Designing an antibody Fv against a DUF465 domain-containing protein

Target, a DUF465 domain-containing protein: MTAVRPSAHRIGPPVMLDDATIVRRREALEHEYGTLHDLIVKRNGIGLNPQERIALRKLEALDYLEGE

Starting Fv, numbered sequentially along each chain: VH: EVQLVQSGAEVKKPGSSVKVSCKASGYTFRRRYIHWVRQAPGQGLEWIGEISPKRGKAKYNQKFKDRATLTVDKSTSTAYMELSSLRSEDTAVYYCARASHFNRPLILAVWGQGTLVTVSS VL: DIQMTQSPSSVSASVGDRVTITCKASQSIQDFLAWYQQKPGKSPKLLIYKASNLESGVPSRFSDSGSGTDFTLTISSLQPEDFATYFCQQGYSYPLTFGGGTKVEIK

Co-folded model of the target and the binder:
Amino acid sequence: MTAVRPSAHRIGPPVMLDDATIVRRREALEHEYGTLHDLIVKRNGIGLNPQERIALRKLEALDYLEGE
Amino acid sequence: EVQLVQSGAEVKKPGSSVKVSCKASGYTFRRRYIHWVRQAPGQGLEWIGEISPKRGKAKYNQKFKDRATLTVDKSTSTAYMELSSLRSEDTAVYYCARASHFNRPLILAVWGQGTLVTVSS
Amino acid sequence: DIQMTQSPSSVSASVGDRVTITCKASQSIQDFLAWYQQKPGKSPKLLIYKASNLESGVPSRFSDSGSGTDFTLTISSLQPEDFATYFCQQGYSYPLTFGGGTKVEIK
Repeated sequence: MTAVRPSAHRIGPPVMLDDATIVRRREALEHEYGTLHDLIVKRNGIGLNPQERIALRKLEALDYLEGE
Repeated sequence: EVQLVQSGAEVKKPGSSVKVSCKASGYTFRRRYIHWVRQAPGQGLEWIGEISPKRGKAKYNQKFKDRATLTVDKSTSTAYMELSSLRSEDTAVYYCARASHFNRPLILAVWGQGTLVTVSS
Repeated sequence: DIQMTQSPSSVSASVGDRVTITCKASQSIQDFLAWYQQKPGKSPKLLIYKASNLESGVPSRFSDSGSGTDFTLTISSLQPEDFATYFCQQGYSYPLTFGGGTKVEIK
């Protein structure tokens, strides 16, 4: 029996996030770091620190999961 | 086809307000910021601000911060720019625009046709 | 605010000429520059952004060069439809700012 895996770099069984979890994670990241738009503008301008780069990647992943 | 269609020309008296609409079609409205830019007759372009259609949150050029208000109506895929306390130097063509690339959010690719606002006594 | 100084303000040229327009930023904008074409009574049309990335449907005779503060737009062989006003724009930081424009006129 073969299972569908989300990506090659994930370890363990596939994890599916529900919509409420996606909204909560996005709200927390946006509260602390700003929107994806804000982070991309900052990256293109003065640059991001490591924490902001992680936040940007997390927000990109959340946009993908929401079908955006 | 991606389109931004703006409301028609307006003639206003000094001290009044104007509200220009910008209806988007051909893409997912909530996904892309809407920018507003104006151009006085025979002059260059001046950025007014931008708005997130998803959040309704706007950012403004400091020059316009006290007089400009950007809003959206997600149900009609329409952005609005309101400018209050109009003066004759506010006579211009007002454009809405959006970026074509997520990685270049401040480069404007799709433009509305423009709305002439004339401020005269 | 980042000032964008564009030169020349106008140029008279013939069909087939090479036309070069320059744009200077008051501080580094890396490669976050765009060029627009605007014909009378029309909205601006994006031509090029970031190191010769042509917008869809833009002829290959349009090219740009530069980074940091000094940028050029080149039209390698001017065509009748290229007579217009051209603007540069920095998309590096708020507020967005534009050059004053270069009107390309028939000689």

Every structure and every effect on binding described here comes from computation, not experiment.

1. Is the variant with tryptophan in place of heavy Leu106, serine in place of light Tyr92 and isoleucine in place of light Tyr94 predicted to bind worse? Result: Yes, far worse. In the starting design, our baseline, these residues touch target Val41, Asn44 and Gly45, and light Tyr94 hydrogen-bonds to target His37. The variant cannot be placed reliably, so its contacts are unknown.

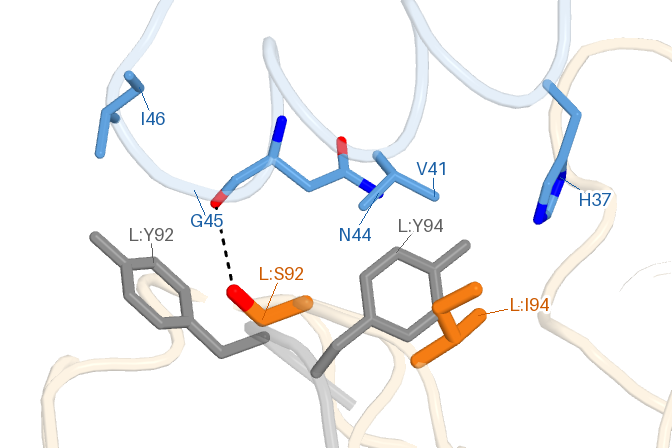
Serine in place of light Tyr92 and isoleucine in place of light Tyr94 near target His37, Val41 and Asn44, with old side chains gray, new ones orange and the target blue. Only one of the repeated predictions is pictured each time, with dashes for its possible hydrogen bonds; the text counts only contacts that most of the models share.

2. Do threonine in place of heavy Asn103 and asparagine in place of heavy Pro105 make the binder stick better? Result: No, predicted binding is far worse. In the baseline's CDR-H3, the asparagine hydrogen-bonds to target Arg43 and Asn44, while the proline rests against target His37, Ile40 and Val41. The mutant has no dependable pose.

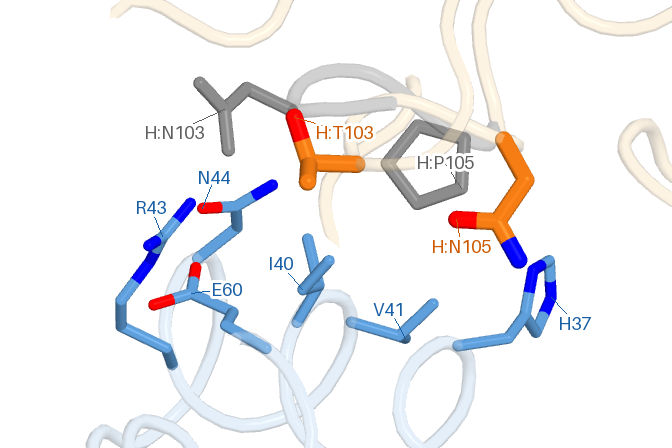
Threonine in place of heavy Asn103 and asparagine in place of heavy Pro105, overlaid on the earlier pose near target Ile40 and Arg43.

3. Could glycine in place of heavy Asn103 and isoleucine in place of light Tyr92 cost the binder some grip? Result: Yes, the modelled grip loosens greatly. Neither new side chain can replace the hydrogen bonds to target Arg43 and Gly45, though an uncertain pose leaves the cause open.

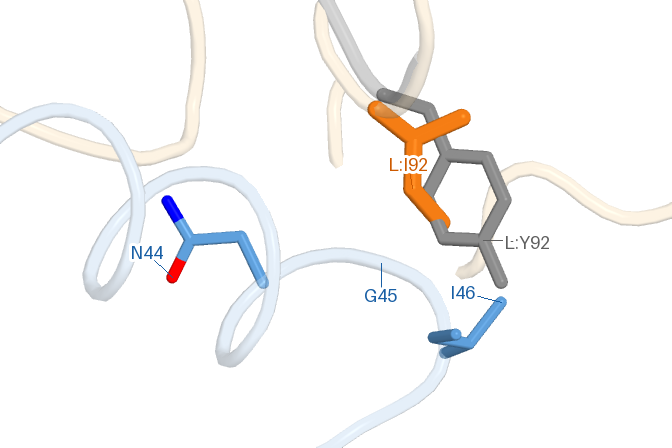
Isoleucine in place of light Tyr92, overlaid on the earlier pose near target Asn44 and Gly45.

4. Do serine in place of heavy Phe102 and proline in place of light Phe32 push predicted affinity up or down? Result: Up, and both mutations join the baseline. Like their predecessors, the serine grazes target Ile40 and the proline lies against target Asn44. Light Tyr92 trades contact with target Asn44 for Ile46, and hydrogen bonds to target Arg43 and Gly45 disappear, so the contacts do not readily explain the gain.

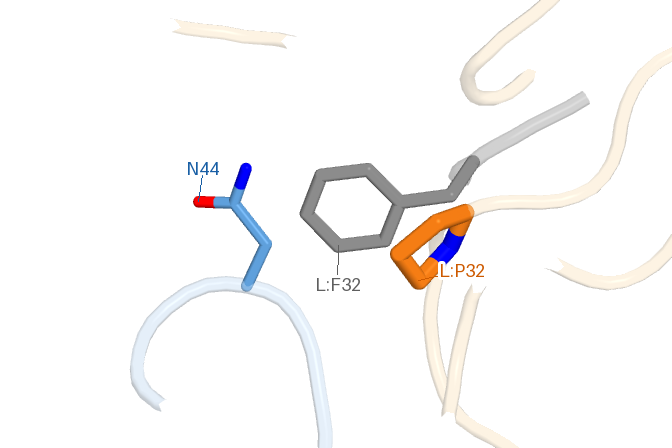
Proline in place of light Phe32, beside target Asn44.

5. Is the variant with threonine in place of heavy Arg30 and arginine in place of heavy Lys54 expected to bind worse? Result: Yes, much worse. The old residues form salt bridges with target Glu68, the lysine also with Glu66. In a shifted pose, the threonine makes no lasting contact and the new arginine pairs with target Glu30, which heavy Arg55 loses. New contacts from heavy Arg31 and Arg32 apparently fail to compensate.

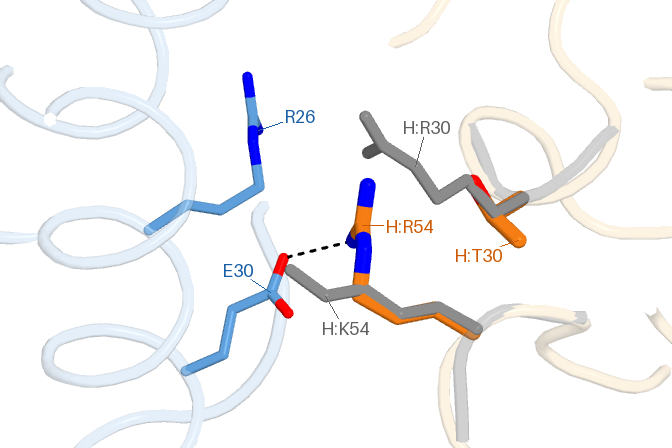
Arginine in place of heavy Lys54 and threonine in place of heavy Arg30, with target Arg26 and Glu30 in the new pose.

6. Do histidine in place of heavy Tyr33, tryptophan in place of heavy Ser102 and leucine in place of light Tyr92 improve binding? Result: No, computed binding worsens. The tryptophan gains packing against target Ile40, but the histidine hydrogen-bonds to target His37 instead of Thr35, and the leucine keeps target Gly45 while losing Ile46.

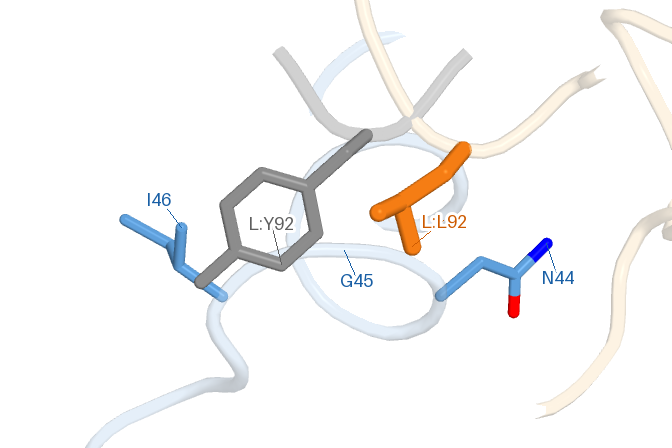
Leucine in place of light Tyr92, near target Asn44, Gly45 and Ile46.

7. Could asparagine in place of heavy Arg55 and glycine in place of heavy Asn103 weaken the binder's hold? Result: Yes, the predicted hold loosens. The arginine's salt bridge to target Glu30 goes, as does heavy Asn103's backbone hydrogen bond to target Asn44. Heavy Lys54 also loses its bridges to target Glu66 and Glu68, so reduced charge pairing may contribute.

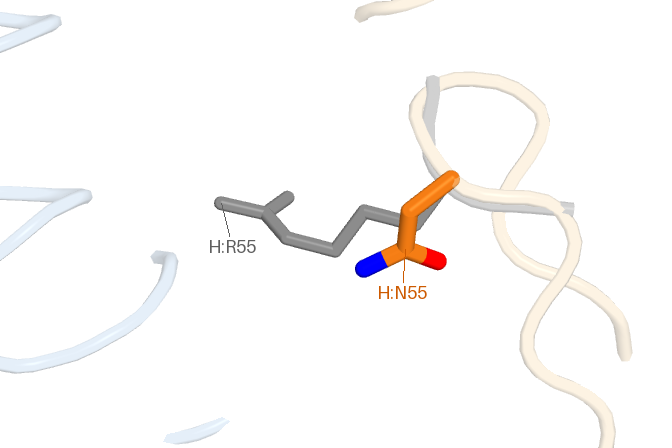
Asparagine in place of heavy Arg55 in the new pose, with no target residue near enough to draw.

8. Is the variant with arginine in place of heavy Tyr33, valine in place of heavy Lys54 and threonine in place of heavy Pro105 predicted to bind worse? Result: Yes, far worse. The tyrosine and proline rings both lie against target His37, and valine cannot reproduce the lysine's salt bridges. No trustworthy pose emerges to show which change matters.

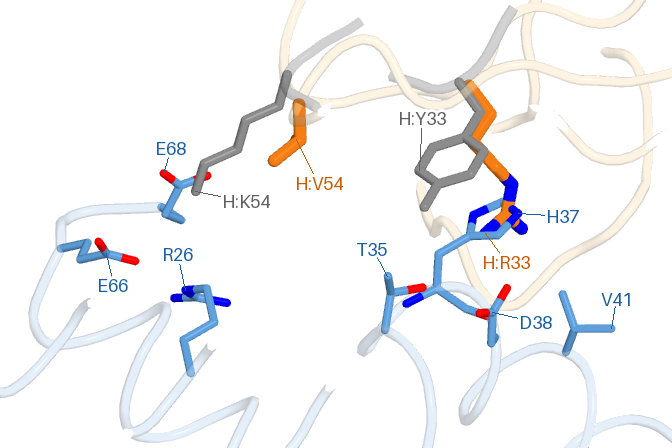
Valine in place of heavy Lys54 and arginine in place of heavy Tyr33, overlaid on the earlier pose near target His37 and Glu66.

9. In your view, do lysine in place of heavy Arg31 and lysine in place of heavy Pro105 help the binder stick? Result: No, modelled binding is much worse. The arginine contacts target Gly67 and Glu68, and the proline covers a largely nonpolar patch. A flexible, charged lysine probably suits that patch poorly, although the variant's placement is uncertain.

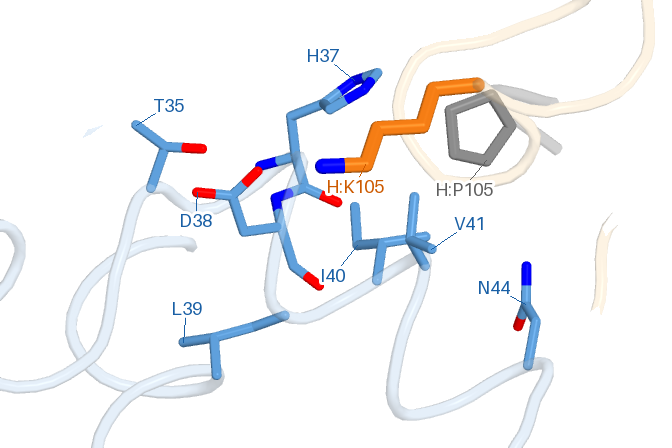
Lysine in place of heavy Pro105, overlaid on the earlier pose near target His37, Ile40 and Val41.

10. Could histidine in place of heavy Arg104 and lysine in place of heavy Pro105 cost some grip? Result: Yes, the computed grip loosens sharply. The arginine only brushes target Asn44, and again no reliable pose forms. Suspicion falls on the proline mutation shared with step 9, though neither step isolates it.

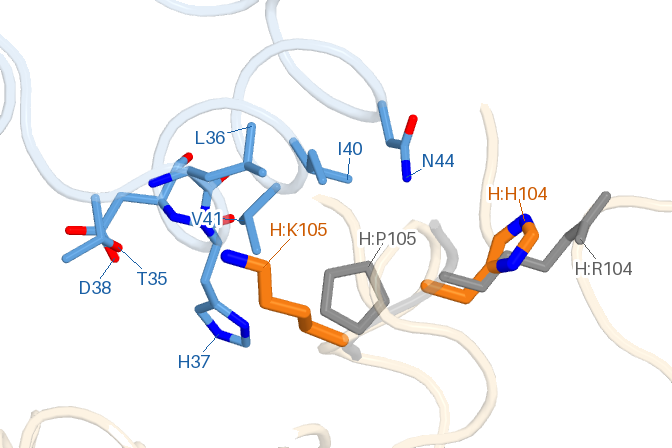
Lysine in place of heavy Pro105 and histidine in place of heavy Arg104, overlaid on the earlier pose near target Ile40 and Asn44.

11. Do serine in place of heavy Arg55, phenylalanine in place of light Pro32 and isoleucine in place of light Tyr92 move predicted affinity up or down? Result: Up, and all three enter the baseline. The phenylalanine keeps contact with target Asn44, the isoleucine touches Asn44 instead of Ile46, and light Gln30 gains a hydrogen bond to that asparagine's backbone. The serine gives up a bridge to target Glu30 but removes a positive charge near target Arg26, possibly offsetting the loss.

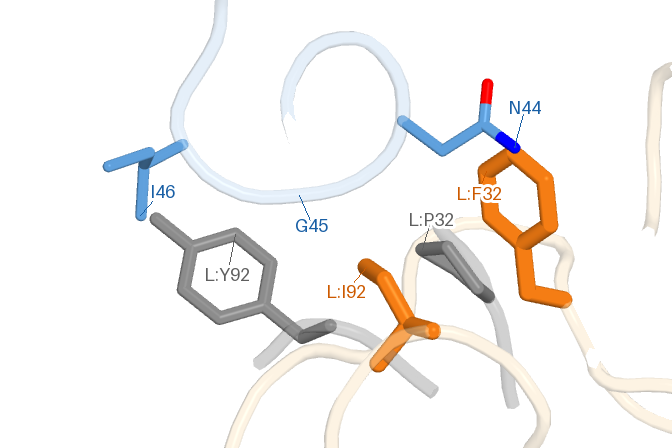
Isoleucine in place of light Tyr92 and phenylalanine in place of light Pro32, near target Asn44 and Gly45.

12. Is the variant with asparagine in place of heavy Arg31 and threonine in place of light Phe32 expected to bind worse? Result: Yes, worse. Packing against target Glu68 disappears, contact with target Asn44 fades, and light Gln30's hydrogen bond moves to target Gly45. The smaller side chains may lack the reach.

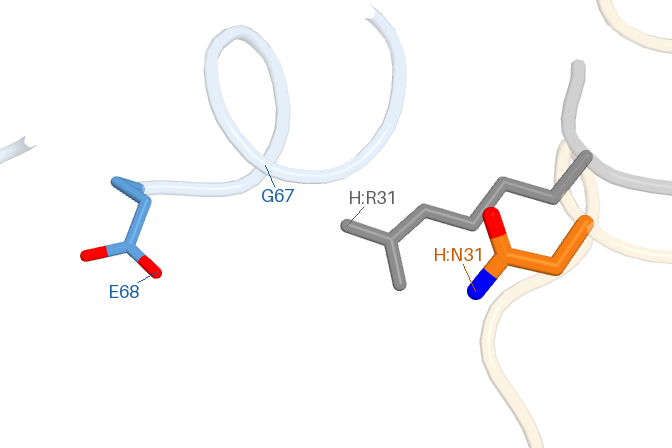
Asparagine in place of heavy Arg31, near target Gly67 and Glu68.

13. Do arginine in place of heavy Lys54, isoleucine in place of heavy Pro105 and histidine in place of light Phe32 make the binder stick better? Result: No, predicted binding is far worse. The old residues engage target Glu66, Glu68, His37, Ile40 and Asn44; the new ones cannot be located with confidence. Isoleucine is nonpolar too, so proline's shape may matter, but the other mutations cloud that inference.

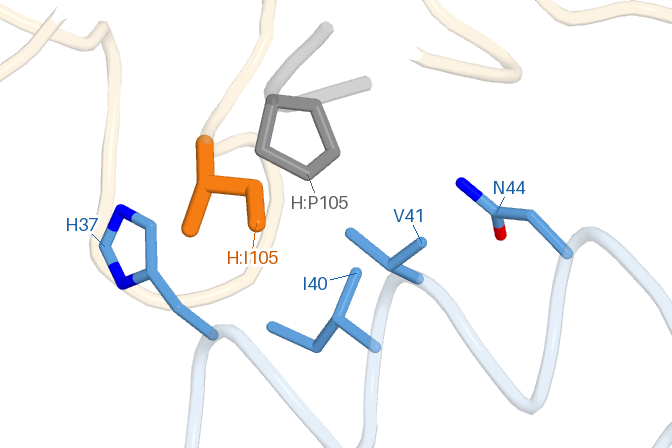
Isoleucine in place of heavy Pro105, near target His37, Ile40 and Val41.

14. Could glycine in place of heavy Ser100 and tyrosine in place of light Ile92 loosen the grip? Result: No, the modelled grip tightens, and this becomes the baseline. Where isoleucine only touches target Asn44 and Gly45, tyrosine both packs against and hydrogen-bonds with Asn44. The pose shifts: heavy Arg31 gains bridges to target Asp63 and Glu66 despite nearing Arg26, while heavy Arg30 loses target Glu68. Neither residue at heavy 100 makes steady contact, so any effect there is presumably indirect.

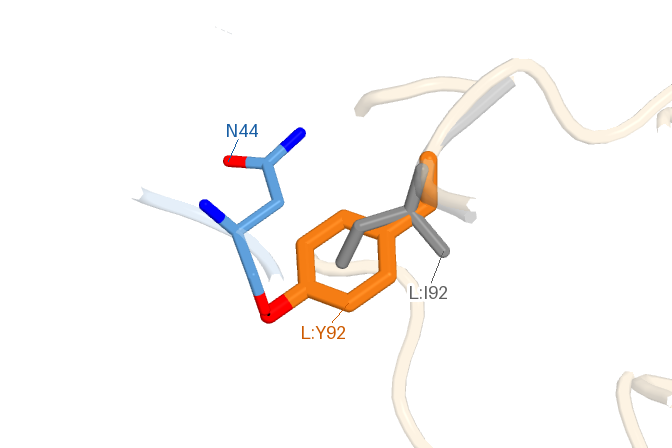
Tyrosine in place of light Ile92, beside target Asn44 in the new pose.

15. Do isoleucine in place of heavy Leu106 and alanine in place of light Tyr92 push predicted affinity up or down? Result: Down, by a wide margin. Isoleucine branches differently from the leucine resting on target Val41, and alanine lacks the ring that meets target Asn44. Either could matter, and the variant has no credible pose.

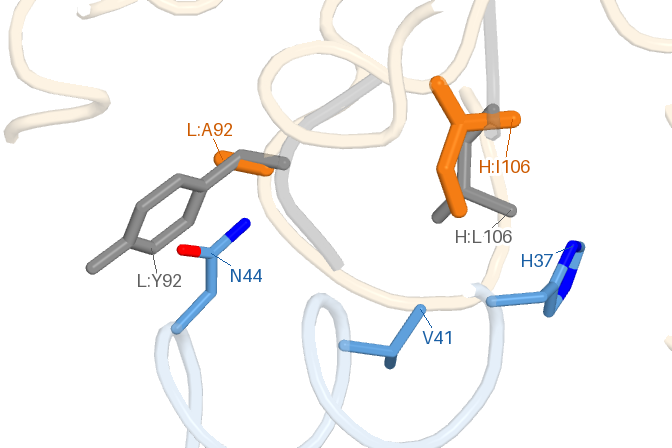
Isoleucine in place of heavy Leu106 and alanine in place of light Tyr92, overlaid on the earlier pose near target Val41 and Asn44.

16. Is the variant with arginine in place of heavy Lys54, proline in place of heavy Ser102 and glycine in place of heavy Asn103 predicted to bind worse? Result: Yes, worse. The lysine now bridges target Glu27 and Glu30, whereas arginine keeps only Glu30. Proline loses the serine's hydrogen bond to target Asp63, and heavy 103 merely skims target Ile40 either way.

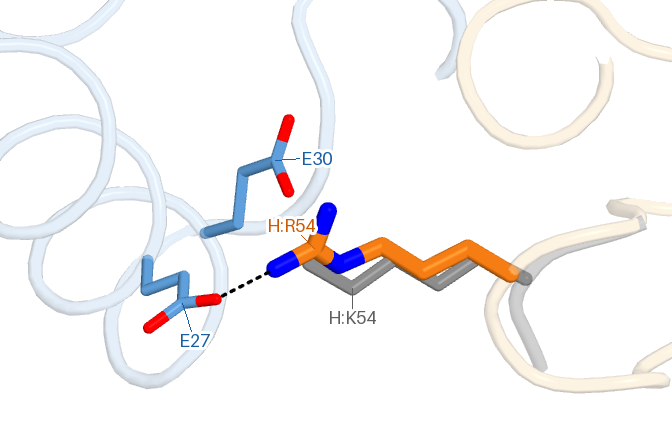
Arginine in place of heavy Lys54, near target Glu27 and Glu30.

The best design is that of step 14, predicted to bind far better than the start: VH: EVQLVQSGAEVKKPGSSVKVSCKASGYTFRRRYIHWVRQAPGQGLEWIGEISPKSGKAKYNQKFKDRATLTVDKSTSTAYMELSSLRSEDTAVYYCARAGHSNRPLILAVWGQGTLVTVSS VL: DIQMTQSPSSVSASVGDRVTITCKASQSIQDFLAWYQQKPGKSPKLLIYKASNLESGVPSRFSDSGSGTDFTLTISSLQPEDFATYFCQQGYSYPLTFGGGTKVEIK

It carries serine in place of heavy Arg55, glycine in place of heavy Ser100 and serine in place of heavy Phe102; the light chain ends as it began. Confidence in its modelled interface is moderate.

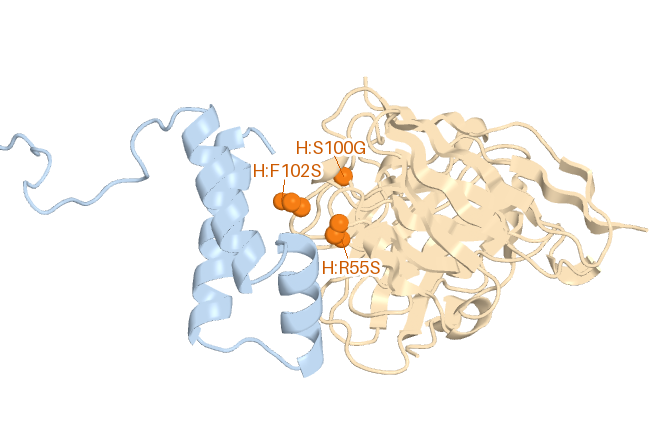
The whole final complex, with the target pale blue, the binder pale orange and side chains differing from the start as orange spheres.

Because every step combines mutations, preferences at single positions are inferences. The predictions favor nonpolar packing on the target's helical His37, Ile40 and Val41, supplied by heavy Pro105 and Leu106. Around these, heavy Glu50 and light Tyr94 hydrogen-bond to target His37, and heavy Tyr33 to target Thr35 and Asp38. Aromatic light Phe32 and Tyr92 cover target Asn44, although proline and isoleucine, respectively, also appear in improved variants.

For the target's acidic residues, the predictions favor positive side chains at heavy Arg31, Arg32 and Lys54, and a small hydrogen-bond donor at heavy Ser102, with small residues at heavy 55 and 100. They argue against replacing heavy Pro105, Leu106 or Tyr33, shrinking light Tyr92 to serine or alanine, and assuming that arginine can stand in for heavy Lys54.